# Antibody Fv variants against a DsrE family protein

The site on this DsrE family protein from Nitrospirota poses a problem of mixed chemistry. Its helices and strands display aliphatic and aromatic side chains alongside lysines and a glutamate, so a binder must cover nonpolar surface while accommodating charges of both signs.

Target sequence: MKRKVGFLLALPPNDPSAATVQGLAQAALQAGHEVYLYLIDEGVKNMPEAGYLALAREGAKVFVCAYGCQQHHVPTDSVDPAVSLCGLVVLSGLIDACDPFLSFT

Starting Fv: VH: EVTLKESGPALVKPTQTLTLTCTFSGFSLSTIGVDAGWIRQPPGKALEWLANIYGDGFTGYNPSLKNRLTISKDTSKNQVVLTMTNMDPVDTATYYCARLDGDVFAVWGQGTMVTVSS VL: DIQMTQSPSSLSASVGDRVTITCLASEEILEFLAWYQQKPGKAPKLLIYAADTLESGVPSRFSGSGSGTDYTLTISSLQPEDFATYYCQQYLIPPYTFGGGTKVEIK

All structures and binding effects described here are model predictions, and experiments might show something different. Numbering is sequential along each chain, with Fv residues marked heavy or light. Each round makes one swap in the best design so far and is judged against that design.

Round 1. The predicted affinity of the light glutamate 27 to valine variant comes out far behind that of the starting design. In CDR-L1, the glutamate forms a salt bridge with target Lys61. Valine has no charge to pair with the lysine, and the variant cannot be placed reliably on the target, which suggests that the ion pair matters.

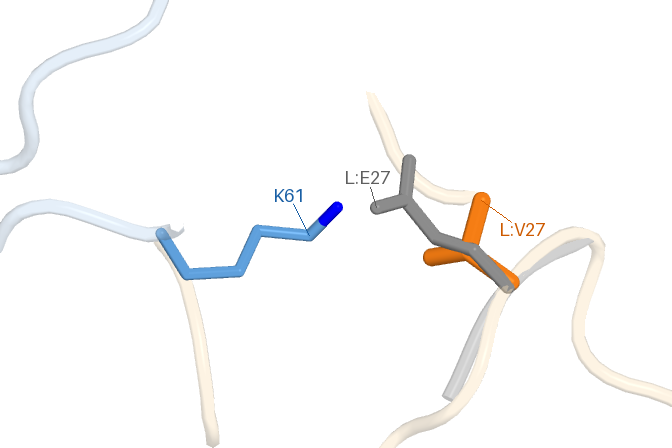
Light glutamate 27 to valine near target Lys61, with the old side chain gray, the new one orange and target residues blue. Only one of the repeated predictions is pictured each time, with dashes for its possible hydrogen bonds; the text counts only contacts that most of the models share.

Round 2. Following the swap of light glutamate 28 to threonine, the Fv is predicted to bind much more weakly. This CDR-L1 glutamate lies against target Lys4, close to the like charge of target Glu34. Threonine would remove any repulsion, yet no dependable binding geometry emerges. The pairing with the lysine is probably worth more than the nearby acid costs.

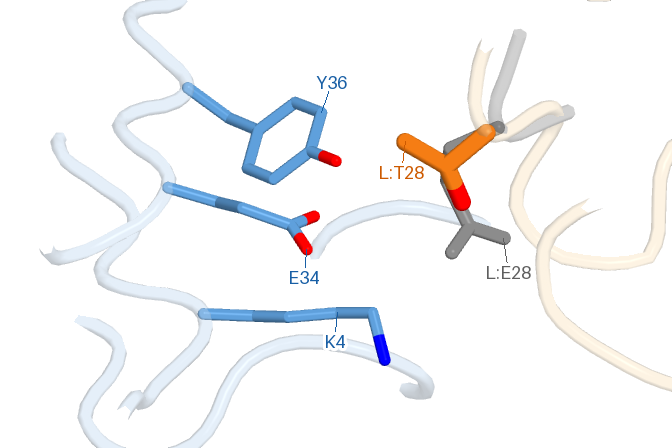
Light glutamate 28 to threonine, with target Lys4, Glu34 and Tyr36.

Round 3. Relative to the best design so far, light glutamate 28 to histidine seems to strongly disfavor complex formation in the model. The position of the Fv is again uncertain. Histidine is larger than threonine but mostly neutral, so it may be similarly unable to replace a carboxylate beside target Lys4.

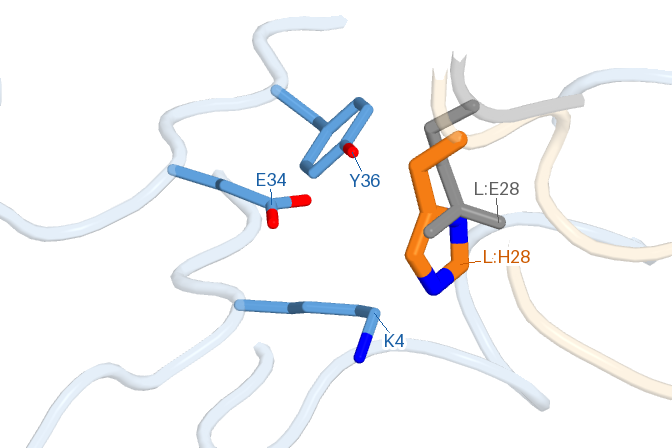
Light glutamate 28 to histidine, with target Lys4, Glu34 and Tyr36.

Round 4. For light leucine 30 to methionine, predicted affinity is diminished. The CDR-L1 leucine rests against target Lys4, Tyr36 and Ala97. Methionine keeps these partners and adds target Leu94, while the Fv shifts to bring heavy Tyr54 onto target Ala66 and heavy Phe58 onto target Cys69 and Gln70. These added contacts do not explain the decline, although ordering a more flexible side chain may carry a cost.

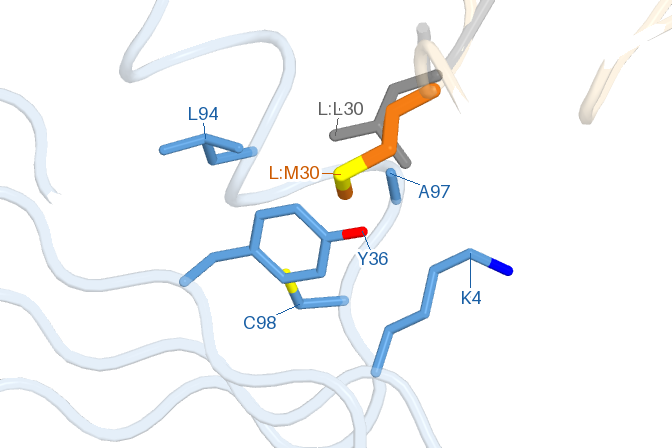
Light leucine 30 to methionine, with target Lys4, Tyr36, Leu94, Ala97 and Cys98.

Round 5. Given light proline 94 to leucine, computed binding stays about level. The CDR-L3 proline only grazes target Ser84 and Leu85, whereas leucine sits against target Leu85 and shares a backbone-to-backbone hydrogen bond with it. The Fv also moves, so that heavy Phe58 meets target Tyr67 and Gln70, and light Ile93 meets target Ser84. However, light Glu27 loses its salt bridge, and light Leu30 leaves target Lys4 and Ala97. Gains and losses appear to cancel, and proline stays.

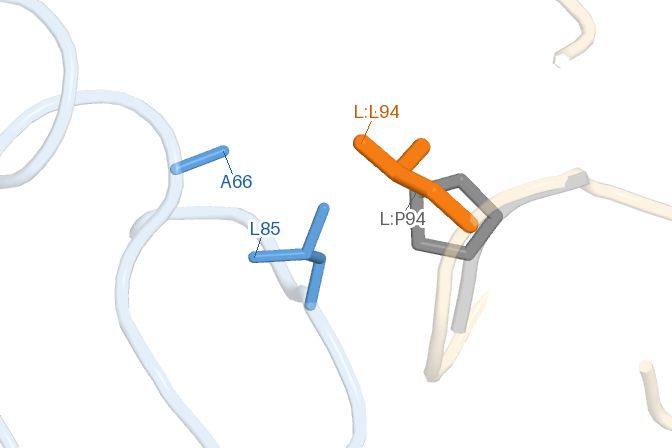
Light proline 94 to leucine, with target Ala66 and Leu85 and the old binder laid onto the new pose.

Round 6. If heavy aspartate 103 were swapped to leucine, binding would be expected to suffer severely. The aspartate, in CDR-H3, makes only glancing contact with target Val89 and Val90. Leucine might seem a natural partner for valines, but the model finds no convincing complex. The aspartate may have a role in loop shape that its target contacts do not reveal.

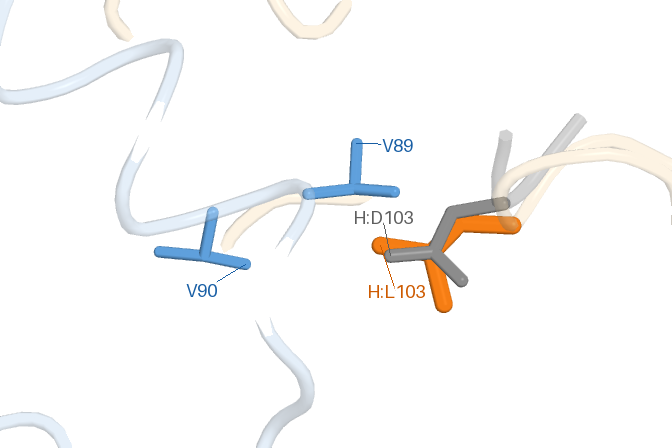
Heavy aspartate 103 to leucine, with target Val89 and Val90.

Round 7. The modelled affinity of the heavy aspartate 103 to phenylalanine variant falls far behind that of the best design so far. As with leucine, no trustworthy arrangement emerges. A larger nonpolar group, whether branched or aromatic, seems poorly accommodated here despite the neighboring target valines.

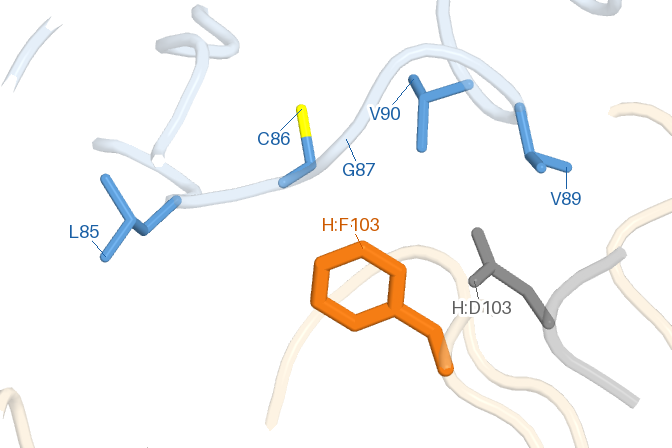
Heavy aspartate 103 to phenylalanine, with target Leu85, Cys86, Gly87, Val89 and Val90.

Round 8. After the swap of light glutamate 27 to glutamine, the Fv is predicted to bind far more weakly. Glutamine keeps the length and polarity of glutamate but cannot form the salt bridge with target Lys61, and the complex is poorly defined. Together with the valine result, this points to charge as the important property.

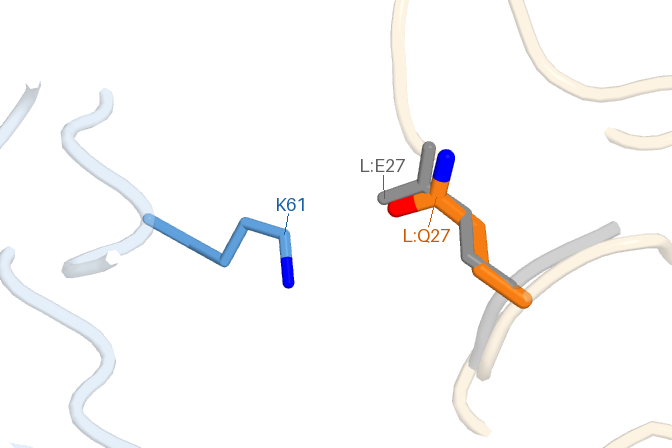
Light glutamate 27 to glutamine, with target Lys61.

Round 9. Relative to the best design so far, heavy glycine 102 to glutamine is predicted to favor complex formation. Both residues merely brush target Val89 from CDR-H3, so the contacts do not account for the gain. Replacing glycine may limit the flexibility of the loop, but this is conjecture. The swap is carried forward.

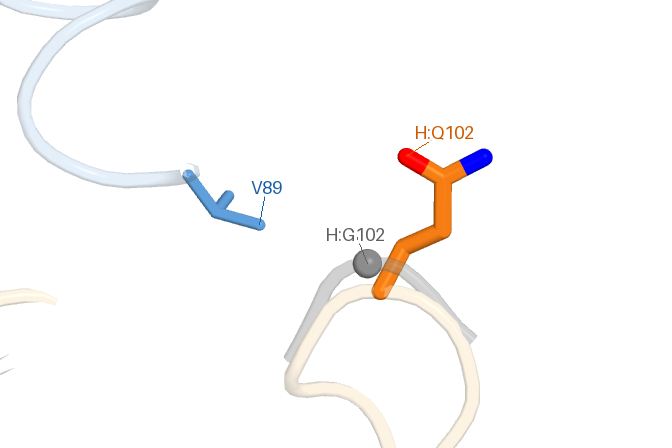
Heavy glycine 102 to glutamine, with target Val89.

Round 10. For heavy phenylalanine 58 to tyrosine, computed affinity is improved over the best design so far. Either ring, presented by CDR-H2, lies against target Ala66 and Leu85, but tyrosine also forms a hydrogen bond to the backbone of that leucine. The benefit plausibly comes from adding a polar interaction while preserving the aromatic packing. The swap is kept alongside heavy Gln102.

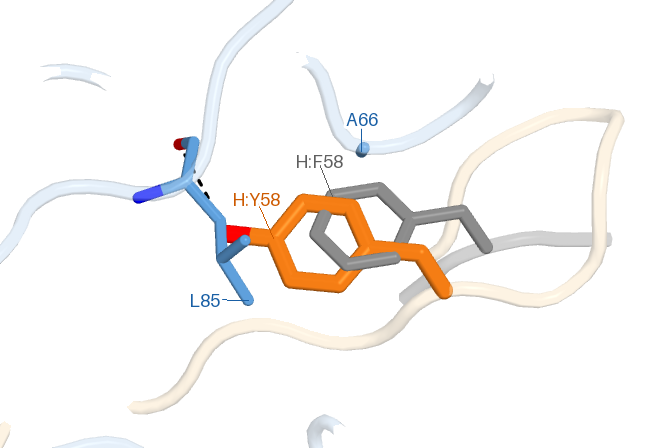
Heavy phenylalanine 58 to tyrosine, with target Ala66 and Leu85.

Round 11. With light glutamate 28 changed to glutamine, predicted binding drops sharply. In the best design so far, the glutamate both rests against target Lys4 and forms a salt bridge with it. Glutamine only skims target Lys4, Glu34 and Tyr36. Since a side chain of nearly the same shape fares poorly, as threonine and histidine do, the negative charge is the likely requirement.

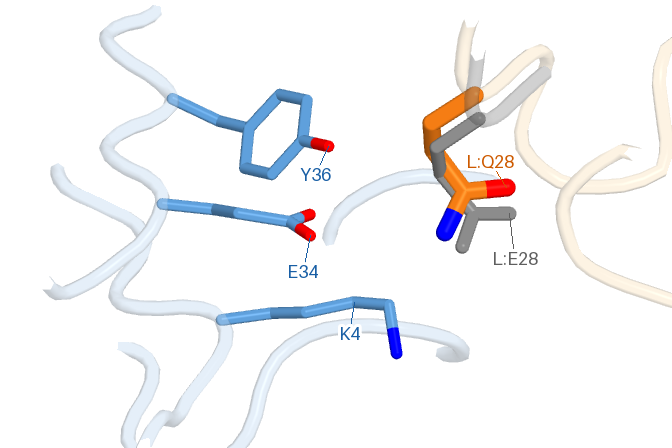
Light glutamate 28 to glutamine, with target Lys4, Glu34 and Tyr36.

Round 12. Were light isoleucine 93 swapped to serine, binding would, by prediction, be badly compromised. The CDR-L3 isoleucine fits against target Lys61 and Phe63. Small, polar serine gives up both and scarcely reaches target Ser84. Light Pro94 gains contact with that target serine, apparently too little to replace the lost nonpolar packing.

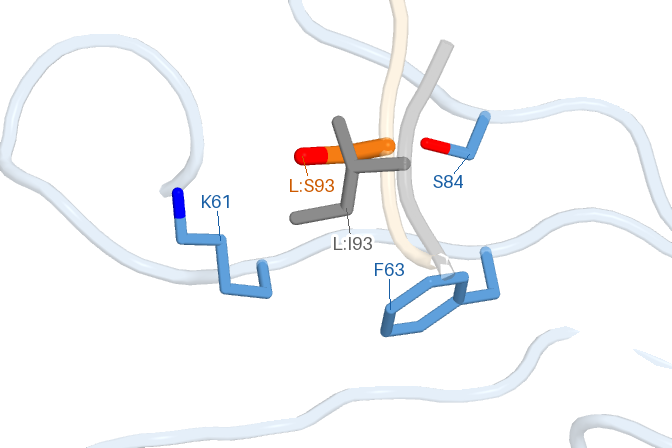
Light isoleucine 93 to serine, with target Lys61, Phe63 and Ser84.

Round 13. The computed affinity of the light isoleucine 93 to valine variant comes out far behind that of the best design so far. Valine, smaller by a methylene group, retains target Phe63 but no longer reaches target Lys61. Hydrophobic character alone thus seems insufficient, and the extra reach of isoleucine appears to matter.

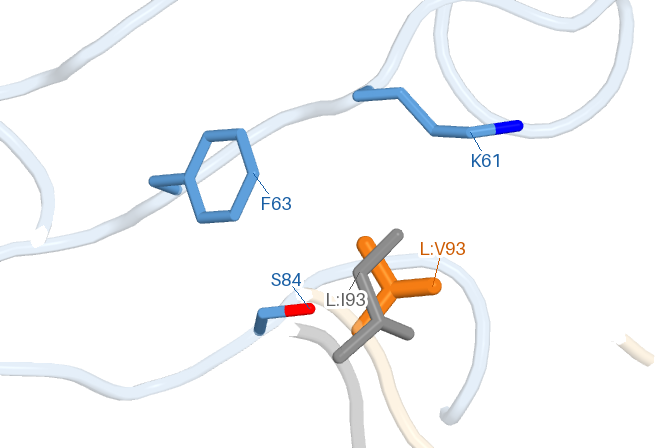
Light isoleucine 93 to valine, with target Lys61, Phe63 and Ser84.

Round 14. Following the swap of heavy aspartate 103 to glycine, the Fv is expected to bind more weakly. By this stage the aspartate sits against target Val89, which glycine hardly contacts. Lost packing and a looser loop could both contribute, although the penalty is milder than those seen with leucine and phenylalanine.

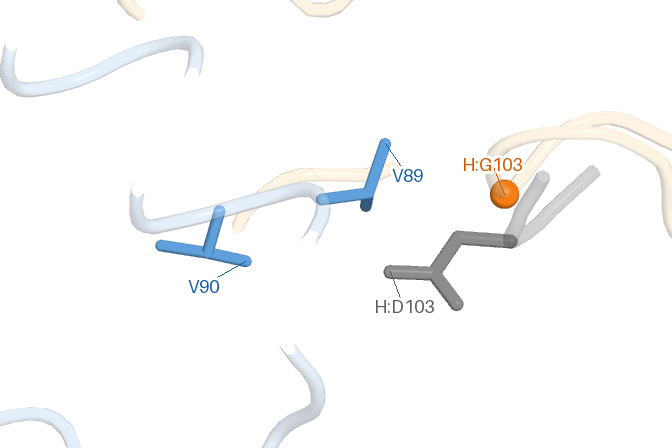
Heavy aspartate 103 to glycine, with target Val89 and Val90.

Round 15. Compared with the best design so far, heavy aspartate 56 to tyrosine seems to favor complex formation in the model. The CDR-H2 aspartate has only marginal contact with target Tyr67 and Gln70, whereas tyrosine settles against target Ala66 and Tyr67. A broad ring probably suits this uncharged helical surface better than a short carboxylate that is costly to desolvate. The swap is carried forward.

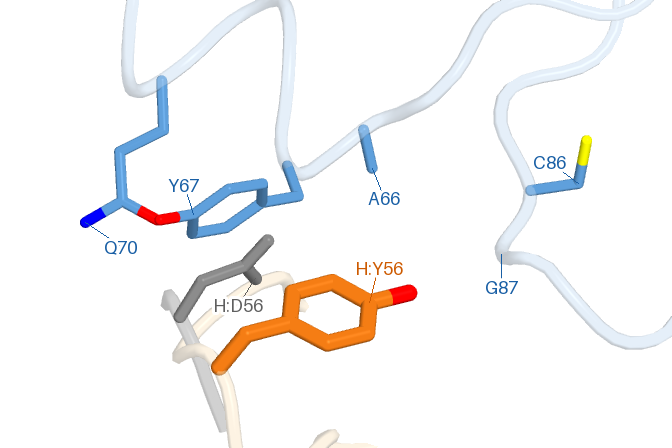
Heavy aspartate 56 to tyrosine, with target Ala66, Tyr67, Gln70, Cys86 and Gly87.

Round 16. For heavy aspartate 103 to tryptophan, predicted affinity is greatly diminished. The indole keeps the contact with target Val89 and extends over target Leu85, Cys86 and Gly87, while heavy Tyr58 gains target Thr76. The wider footprint does not explain the result. Since small and large replacements all do worse, the loop may depend on the particular size or polarity of aspartate.

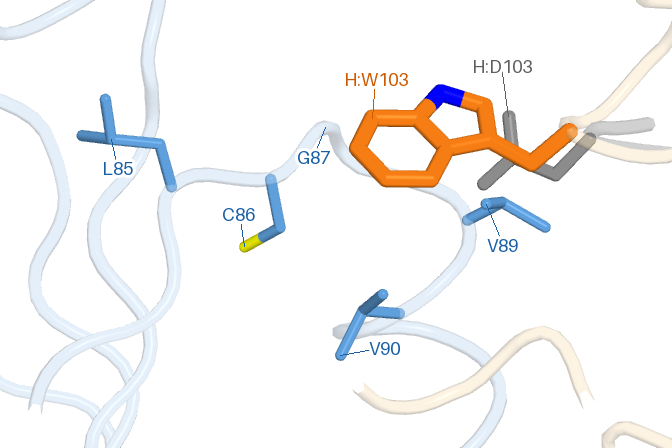
Heavy aspartate 103 to tryptophan, with target Leu85, Cys86, Gly87, Val89 and Val90.

Round 17. Given light tyrosine 96 to tryptophan, modelled binding stays roughly level. The CDR-L3 tyrosine just grazes target Leu85, and tryptophan has no persistent partner on the target. Neither ring appears to contribute much directly, and tyrosine is retained.

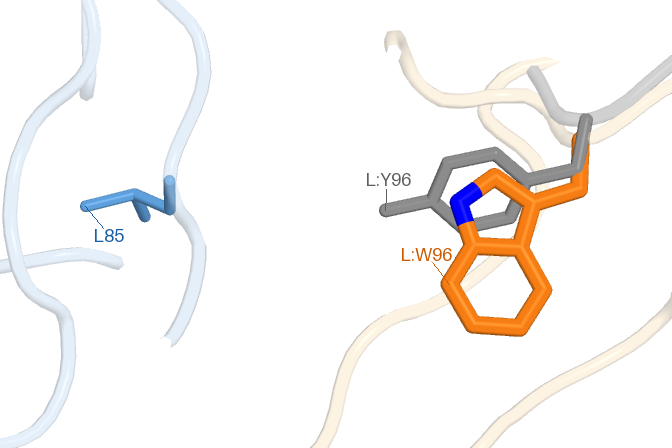
Light tyrosine 96 to tryptophan, with target Leu85.

Round 18. If light phenylalanine 32 were swapped to leucine, binding would be expected to weaken greatly. The CDR-L1 ring spans target Val89, Val90 and Gly93, of which leucine keeps only Val90. Light Leu30 also trades target Lys4 and Ala97 for target Leu94. A new backbone hydrogen bond from heavy Tyr56 to target Gln70 and contact between heavy Tyr58 and target Thr76 evidently do not compensate. A flat ring probably fits better where the target glycine leaves the helix surface open.

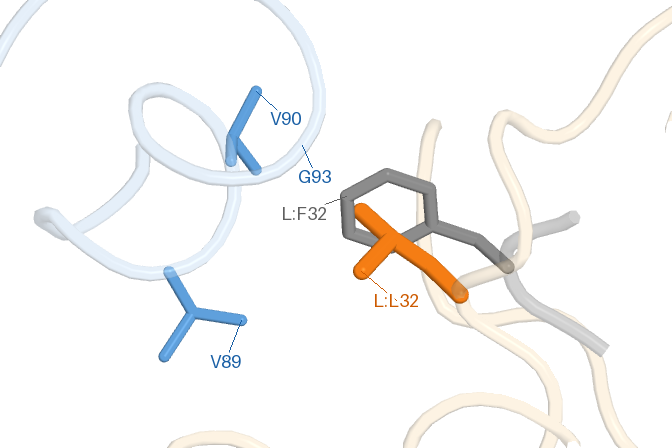
Light phenylalanine 32 to leucine, with target Val89, Val90 and Gly93.

The best design overall is that of round 15, which combines heavy glycine 102 to glutamine, heavy phenylalanine 58 to tyrosine and heavy aspartate 56 to tyrosine with an unchanged light chain. Its predicted binding is far better than that of the start, and its interface is modelled with confidence.

Final Fv: VH: EVTLKESGPALVKPTQTLTLTCTFSGFSLSTIGVDAGWIRQPPGKALEWLANIYGYGYTGYNPSLKNRLTISKDTSKNQVVLTMTNMDPVDTATYYCARLDQDVFAVWGQGTMVTVSS VL: DIQMTQSPSSLSASVGDRVTITCLASEEILEFLAWYQQKPGKAPKLLIYAADTLESGVPSRFSGSGSGTDYTLTISSLQPEDFATYYCQQYLIPPYTFGGGTKVEIK

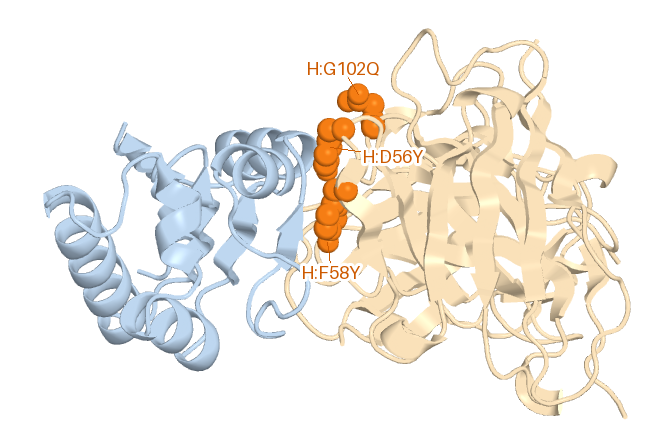
The whole final complex, with the target pale blue, the binder pale orange and the side chains that differ from the start as orange spheres.

On the light chain, the predictions favor paired charges beside closely fitted nonpolar groups. Light Glu27 and Glu28 form salt bridges with target Lys61 and Lys4, respectively. Light Leu92 and Ile93 cover target Phe63, with the isoleucine also reaching target Lys61. Light Leu30 lies across target Lys4, Tyr36 and Ala97, and light Phe32 supplies a ring over target Val89, Val90 and Gly93.

On the heavy chain, they favor tyrosines at positions 56 and 58, together covering target Ala66, Tyr67 and Leu85, although the hydrogen bond from round 10 is not evident in the final model. They also prefer glutamine over glycine at heavy 102, for unclear reasons, and aspartate at heavy 103 beside target Val89. The changes they argue against are neutralizing either light-chain glutamate, shrinking light Ile93 or Phe32, placing methionine at light 30, and replacing heavy Asp103 with glycine or a bulky hydrophobic residue, even one that touches more of the target.